# Reading a minibinder's interface with a thioesterase domain

The starting design is a 76-residue minibinder of helices and strands, set against a thioesterase domain-containing protein from Actinomycetes.

Target sequence: MVATMPVSGNTQLQHMLHGGASAVLAESLGSLGAALHAGEGRIAVGVDINATHHLPVRSGTVTGVATALHLGGTTASYEVVITDEAGRRVCTARITCAIHGRRKRG

Starting binder sequence: MSFEEVKKITLEFFKKVDPNIVKELEKLEIQSILIAAKYDENGKTYPKLAAHFAPKDISEEELKKALEEVKKILYQ

Here is the predicted structure of the unmutated complex.
Amino acid sequence: MVATMPVSGNTQLQHMLHGGASAVLAESLGSLGAALHAGEGRIAVGVDINATHHLPVRSGTVTGVATALHLGGTTASYEVVITDEAGRRVCTARITCAIHGRRKRG
Amino acid sequence: MSFEEVKKITLEFFKKVDPNIVKELEKLEIQSILIAAKYDENGKTYPKLAAHFAPKDISEEELKKALEEVKKILYQ
């Protein structure tokens, strides 16, 4: 599945691309993974985030990779690594979401 | 699917997850987001996602490069 989205805004937030910004991006990607796992008709709500900021991100593009740690019926967890354009690790995070809604039983 | 349809679907997804995340993304100068997911069709699981976050609108050429980069990450 491939999706692209411009996030438009009038605010210049280049100073916000340091440690706090990478945590927001990591949470976004991990929560999206949990929402995909939860599927149609349910929601994933973030209940825990742990983030370590290794390097600042001043400008340019960053890449996030979310890898599943646990995909359950009521919870989902992802590790997210954010890298800069040079491939340097700028953030390592773990995102855990609670899944609300109808539980599927086989 | 048009770029505008992709944009709408992605925003609706983030709104479902956490409306505060949408506000934080809007405060960041992230103008373009490319997200891809690897999934197991039989198990319908999403073991890995990769995303490209850019502080500007990217050209079609830059988008093609980002897609290839993301695909490589997902299938390594």

The binder's third strand pairs with a target strand, and its second runs along the target's N-terminal segment. Its first two helices lie against the target's helical face.

All structures and outcomes here are computed, and none has been confirmed by experiment. Each round edits the working design, meaning the best so far, and is compared with it.

## The strand edges and the helical face

Round 1. After E24D, L25A, S32N and P47G, how does predicted binding compare with the working design?

Result: It is far worse, and the edits are dropped. No reliable pose emerges. Beforehand, binder Glu24 rests on target Val24, Leu25 and Ser32 only graze the target, and loop residue Pro47 makes a backbone hydrogen bond with target Ala68. Glycine may loosen that loop, but no single edit can be blamed.

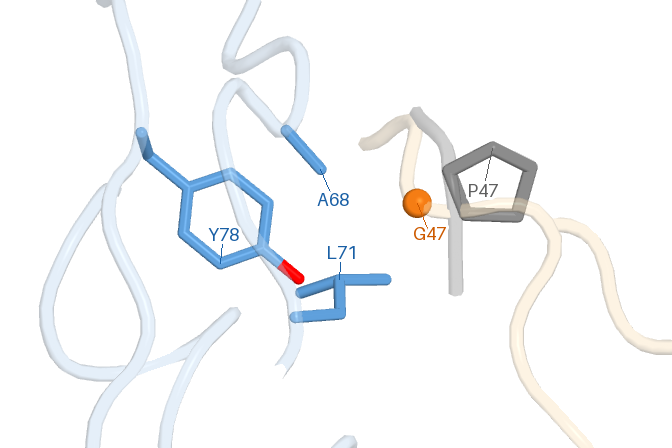
P47G near target Ala68, Leu71 and Tyr78, with the old side chain gray, the new one orange and target residues blue. The close-ups each come from a single predicted structure, whose polar contacts are dashed; the text counts only contacts that most of the models share.

Round 2. How do V6I, T10S, S32V and I35V rate for predicted binding?

Result: Harmful, most likely, so they are set aside. The pose shifts, and none of the four positions holds a steady contact. Binder Val6 loses target Ala3 and Thr4, position 10 loses Met5, and position 35 loses Leu32 and its backbone bond to Ala3. The shorter side chains at 10 and 35 may fill the interface less well.

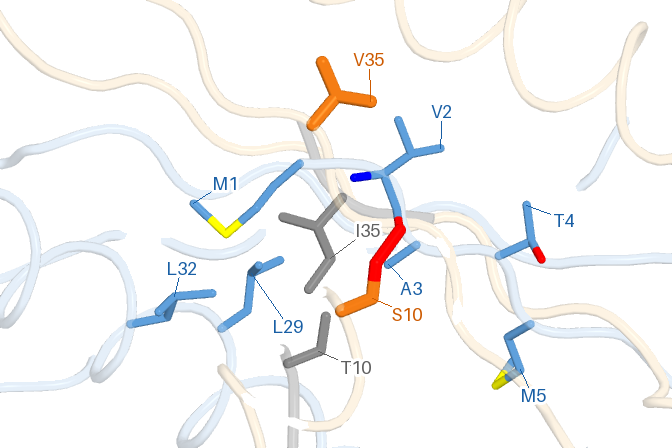
I35V and T10S with target Ala3, Thr4, Met5, Leu29 and Leu32.

Round 3. Are K27A and I35L bad news for predicted binding?

Result: No, the news is neutral, and the working design stays. Binder Lys27 has only a glancing contact with target Leu13 to lose. In the second strand, Leu35 still meets target Leu32, though the backbone bond to Ala3 goes. A hydrophobic side chain of the same size seems acceptable here.

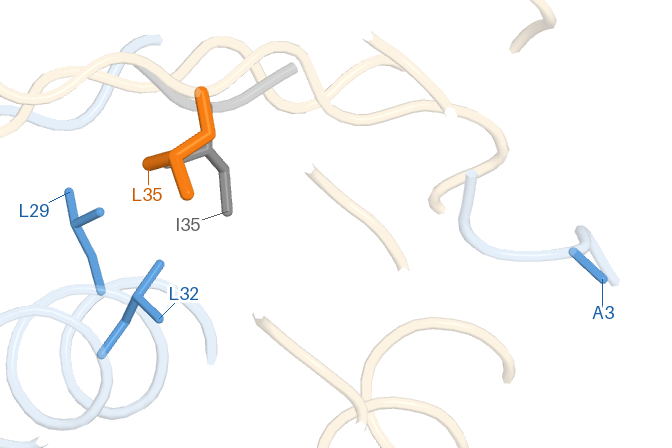
I35L with target Ala3, Leu29 and Leu32.

Round 4. Does L28E do anything to predicted binding?

Result: Yes, it weakens it, and the edit is rejected. Leu28, in the binder's second helix, nestles among target Met16, Ala21, Val24 and Leu25. Glutamate reaches only Leu17 and Ala21 as the pose shifts. This nonpolar patch probably cannot repay the cost of taking a charge out of water.

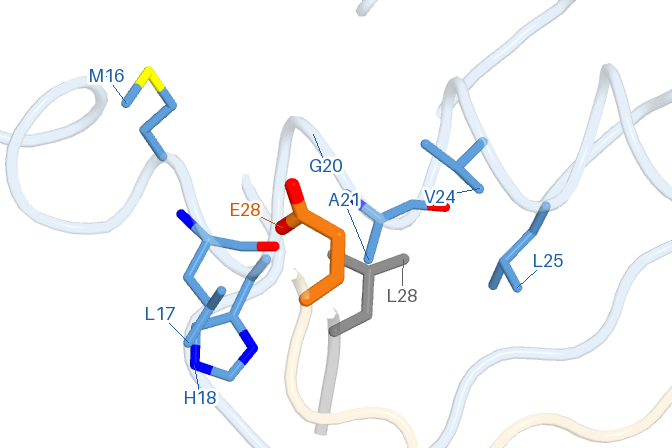
L28E among target Met16, Leu17, Ala21, Val24 and Leu25.

Round 5. With F13H, how does the binder compare in predicted binding?

Result: It does better, and F13H enters the working design. In the first helix, Phe13 lies on target Leu32 and Leu36, whereas His13 lies on Ser31 and Leu32. Binder Phe3 and Val6 gain target Met1, although Leu28 loses Val24 and Glu5 nears the like-charged target Glu40. A more polar residue may suit this spot beside a serine, but the mixed contact changes leave the cause uncertain.

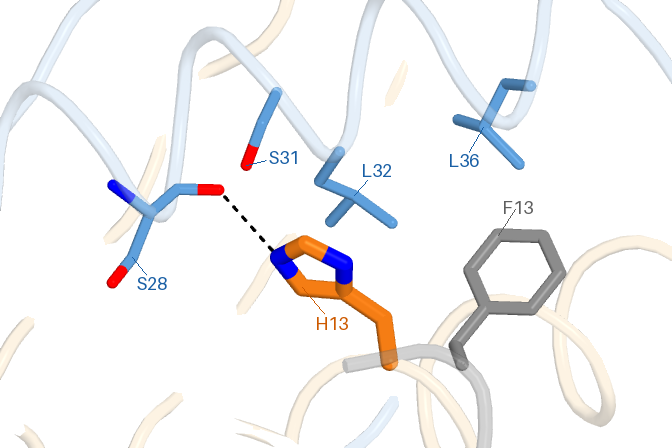
F13H with target Ser28, Ser31, Leu32 and Leu36.

Round 6. What is the verdict on H13F with E29G for predicted binding?

Result: Neutral, most likely, and neither is kept. Phe13 returns to target Leu32 and Leu36, while Gly29 only brushes the target Leu13 that Glu29 rests against. Binder Ile9 loses target Ala35 and Glu40. Given round 5, glycine may offset a cost of phenylalanine, though the contacts do not show how.

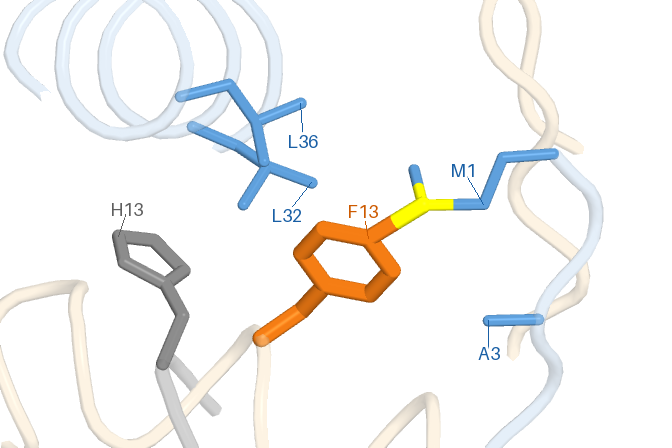
H13F near target Met1, Ala3, Leu32 and Leu36, with the old binder laid onto the new pose.

Round 7. Does I33N spell trouble for predicted binding?

Result: Yes, it suffers, so Ile33 stays. This second-strand residue pairs backbone to backbone with target Met5 and touches Val7. Asparagine still touches Val7 and hydrogen-bonds to the Met5 backbone, but binder Gln31 loses its backbone bond to Val7, and His13 loses target Leu32. Contacts with target Met1 also rearrange. Asparagine favors strands less than isoleucine does, which may unsettle the pairing.

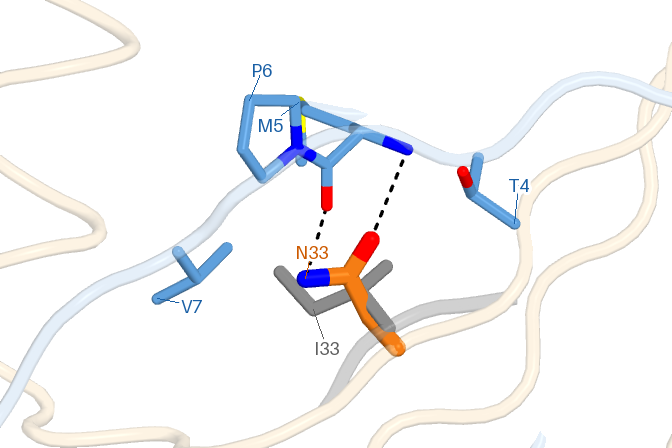
I33N alongside target Thr4, Met5, Pro6 and Val7.

## The third strand and its flanking loops

Round 8. Does T45I make any difference to predicted binding?

Result: Yes, it weakens it greatly, and the edit is discarded. Binder loop residue Thr45 touches target Leu71, but isoleucine meets Leu36 instead. Neighboring Tyr46 loses both its packing on Leu36 and its backbone hydrogen bond to target Tyr78, and Ile33 loses target Val7. New contacts from binder Phe14, Leu25 and Glu29 do not compensate. The larger, nonpolar side chain appears to displace Tyr46.

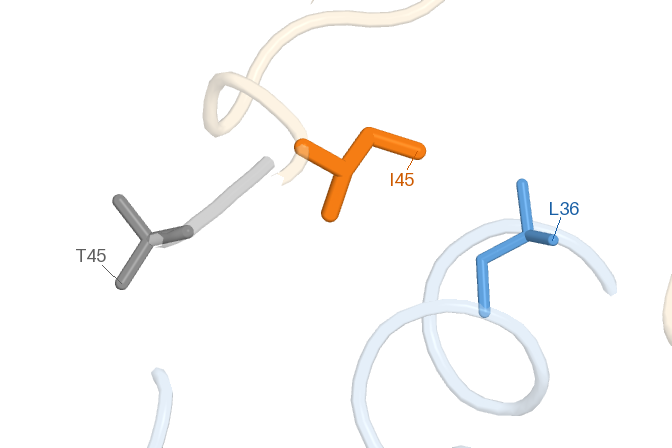
T45I beside target Leu36, with the old binder laid onto the new pose.

Round 9. Where does F53I leave predicted binding relative to the working design?

Result: Far lower, so Phe53 is retained. No trustworthy pose remains. In the third strand, Phe53 covers target Leu25 and Val62 and makes a backbone bond with Val62. Isoleucine is also hydrophobic, so the ring's reach and flat shape probably matter for bridging target helix and strand.

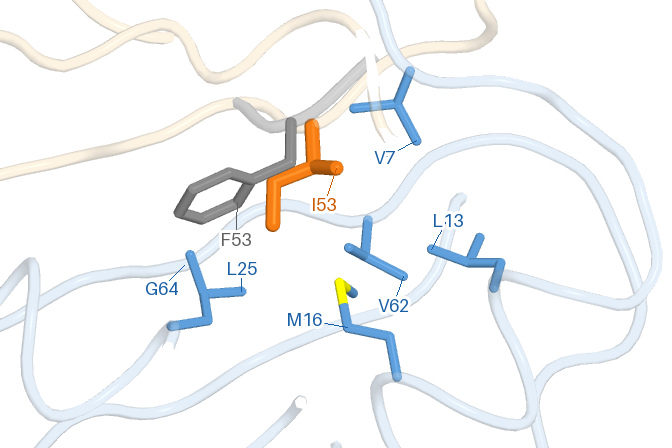
F53I with target Leu13, Met16, Leu25, Val62 and Gly64.

Round 10. How do I33M, P47V, H52L and P55T rate for predicted binding?

Result: Very harmful, most likely, and all are dropped. The binder has no dependable placement. The original Ile33 and Pro47 make backbone bonds with target Met5 and Ala68. His52 touches target Thr61 and hydrogen-bonds to Thr63, which a leucine side chain cannot do, and Pro55 rests on Gly60 and Thr61. Losing both prolines may relax the loops around the third strand, but the effects cannot be separated.

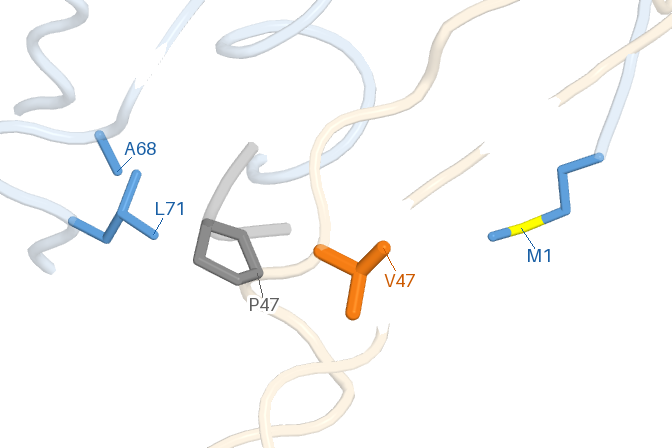
P47V near target Met1, Ala68 and Leu71, with the variant laid onto the earlier design's pose.

## The binder's helices and nearby positions

Round 11. Are I21T and L28Y bad news for predicted binding?

Result: Yes, it falls, and neither is adopted. Binder Thr21 touches target Val24, as Ile21 does. Tyr28 keeps target Ala21 and Leu25 but trades Met16 for Leu17, while binder Leu25 gains Val24. The bulky ring may fit the patch less well than leucine, though the more polar Thr21 could share the cost.

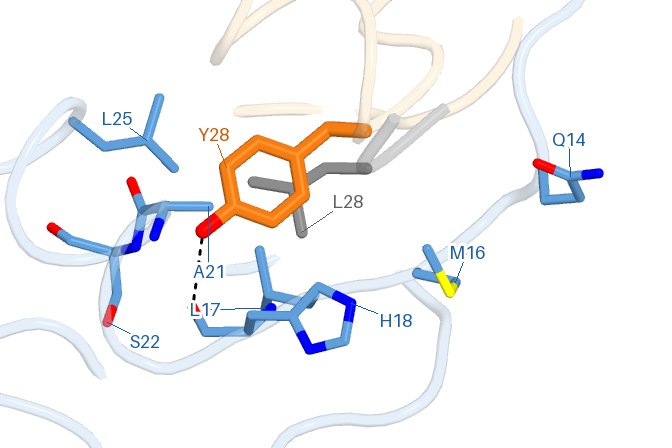
L28Y among target Met16, Leu17, Ala21 and Leu25.

Round 12. Do F14S, E24I, Y46W and P47F change predicted binding at all?

Result: Yes, they weaken it severely and are left behind. No convincing pose forms. In the working design, Phe14 touches target Met5, Glu24 touches Val24, and Tyr46 and Pro47 hold the loop against target Leu36, Tyr78 and Ala68. Larger rings may crowd that loop, and serine removes hydrophobic bulk from the first helix. Either could contribute.

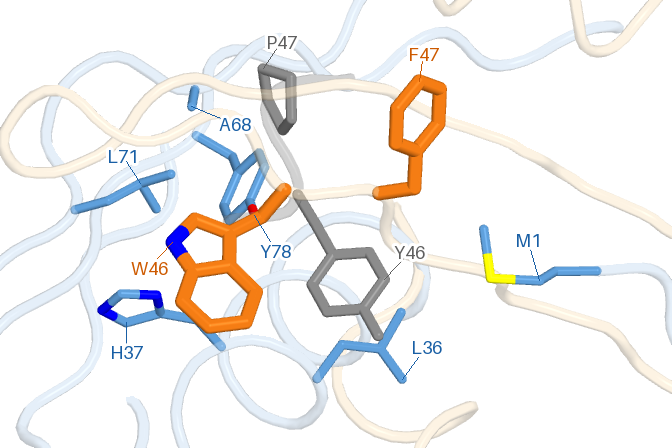
P47F and Y46W near target Leu36, His37, Ala68, Leu71 and Tyr78, with the variant laid onto the earlier design's pose.

Round 13. Following E24D and L67R, how does predicted binding compare?

Result: It is about the same, and the working design stands. The shorter Asp24 keeps its charge and still reaches target Val24. Arg67, in the third helix, gives up leucine's contact with target Val2, which appears dispensable. E24D alone is therefore unlikely to explain round 1.

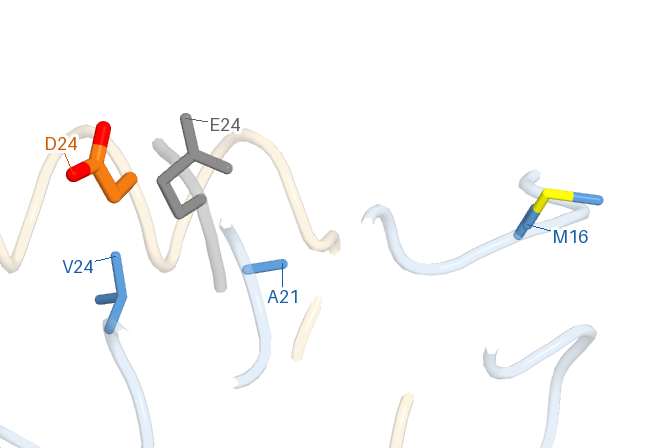
E24D with target Met16, Ala21 and Val24.

Round 14. How do V6Y, H13E, N20D and V70L rate for predicted binding?

Result: Beneficial, most likely, and all four are carried forward. None of the new residues touches the target steadily: position 6 leaves target Met1, position 13 leaves Ser31 and Leu32, and positions 20 and 70 remain out of contact. Binder Ile9 and Phe14 now meet target Leu32, and Lys8 replaces Phe3 on Met1. Ile9 loses target Ala35, and Glu5 moves away from target Glu40. Better packing and less repulsion may explain the gain, with no edit singled out.

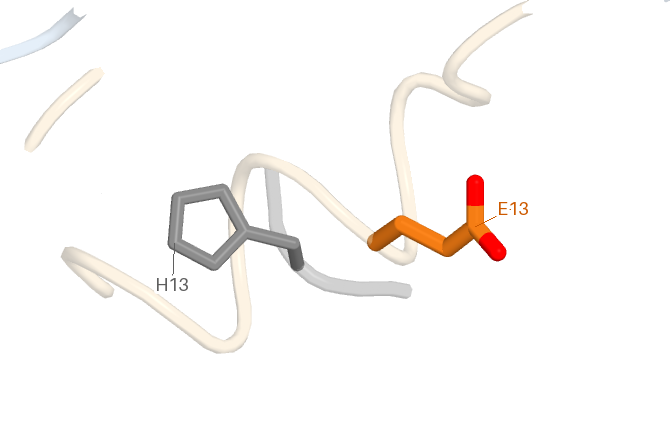
H13E, with the old binder laid onto the new pose and no target residue close enough to draw.

Round 15. Do E13F and L70V spell trouble for predicted binding?

Result: Yes, it declines, so Glu13 and Leu70 stay. Phe13 gains target Leu36, but binder Ile9 and Phe14 lose Leu32, and Lys8 loses Met1. The ring may obstruct its neighbors' packing. Position 70 has no steady contact either way, yet it could act through the binder's fold.

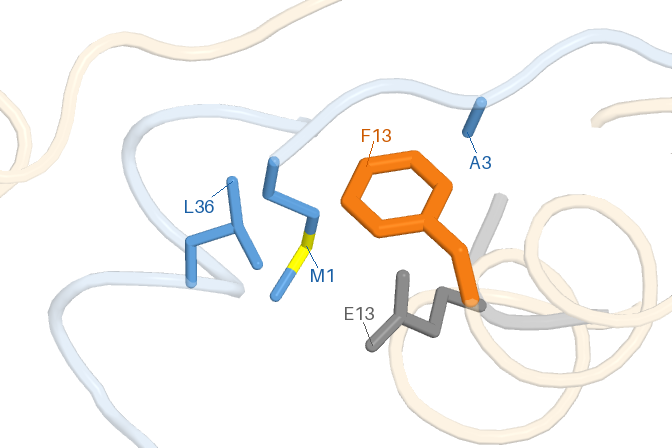
E13F with target Met1, Ala3 and Leu36.

Round 16. Do Y6I and L67Y do anything to predicted binding?

Result: Yes, they strengthen it and join the working design. Neither position holds a steady target contact before or after, and binder Lys8 and Glu26 lose target Met1 and Val7. The contacts do not explain this improvement.

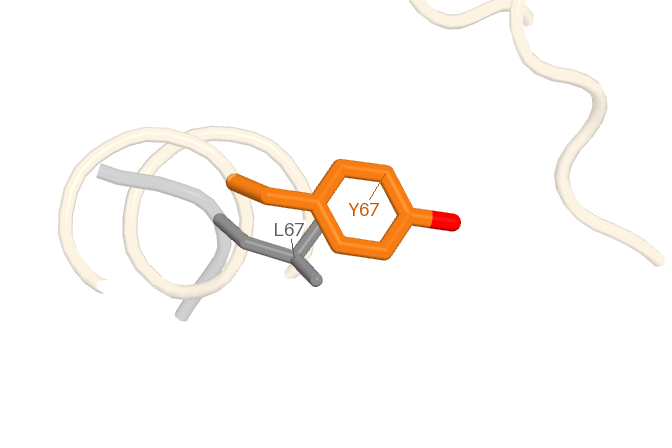
L67Y, with no target residue near enough to draw.

Round 17. After K8V and T45S, how does predicted binding compare?

Result: It is better, and both are kept. In the first strand, Val8 gives up lysine's faint touch on target Met1. Ser45 only skims target His37 and Leu71, while binder Glu29 gains target Leu13. Serine may leave room for Tyr46, and valine may steady its strand, but neither edit is tested alone.

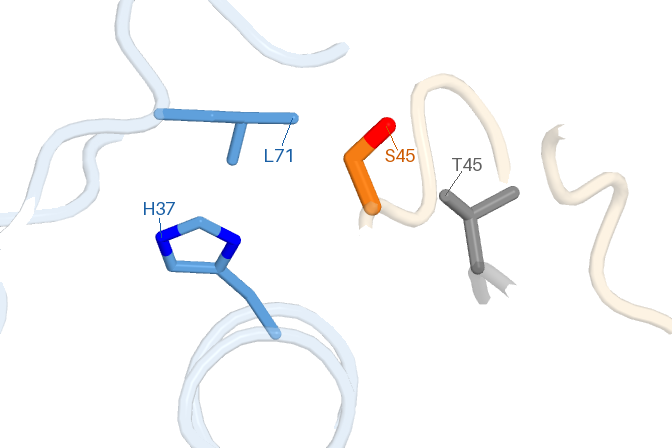
T45S beside target His37 and Leu71.

## The interface as a whole

The best design comes from round 17. It carries V6I, K8V, F13E, N20D, T45S, L67Y and V70L, and is predicted to bind far better than the start, with a confidently modelled interface.

Final binder sequence: MSFEEIKVITLEEFKKVDPDIVKELEKLEIQSILIAAKYDENGKSYPKLAAHFAPKDISEEELKKAYEELKKILYQ

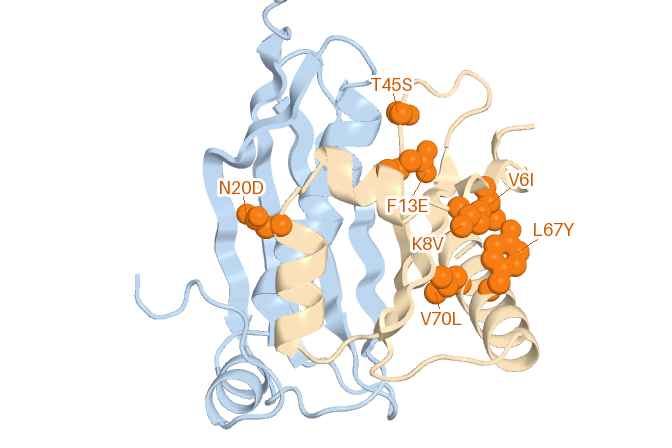
The whole final complex, with the target pale blue, the binder pale orange and side chains that differ from the start as orange spheres.

The predictions favor a binder that pairs with the target's strand and covers the adjacent hydrophobic helix. Binder Pro47, Leu49, Ala51 and Phe53 make backbone bonds to target Ala68, Ala66, Gly64 and Val62. Leu49, never edited, also packs among target Leu29, Leu32, Gly33 and Tyr78, and Tyr46 ties the preceding loop to Leu36 and Tyr78.

On the helical face, binder Ile9, Phe14, Val17 and Ile35 gather around target Leu32, while Asp18 and Glu24 hydrogen-bond to target Ser28. Steady contacts with the target's N-terminal segment are absent from the best design.

For binder side chains, the predictions favor an aromatic ring at 53, leucine at 28, a small polar residue at 45 and, more tentatively, a polar one at 13. They argue against isoleucine at 45 or 53, a negative charge at 28 and asparagine at 33. Keeping Pro47 is prudent, since every variant replacing it loses a reliable pose, although always alongside other edits.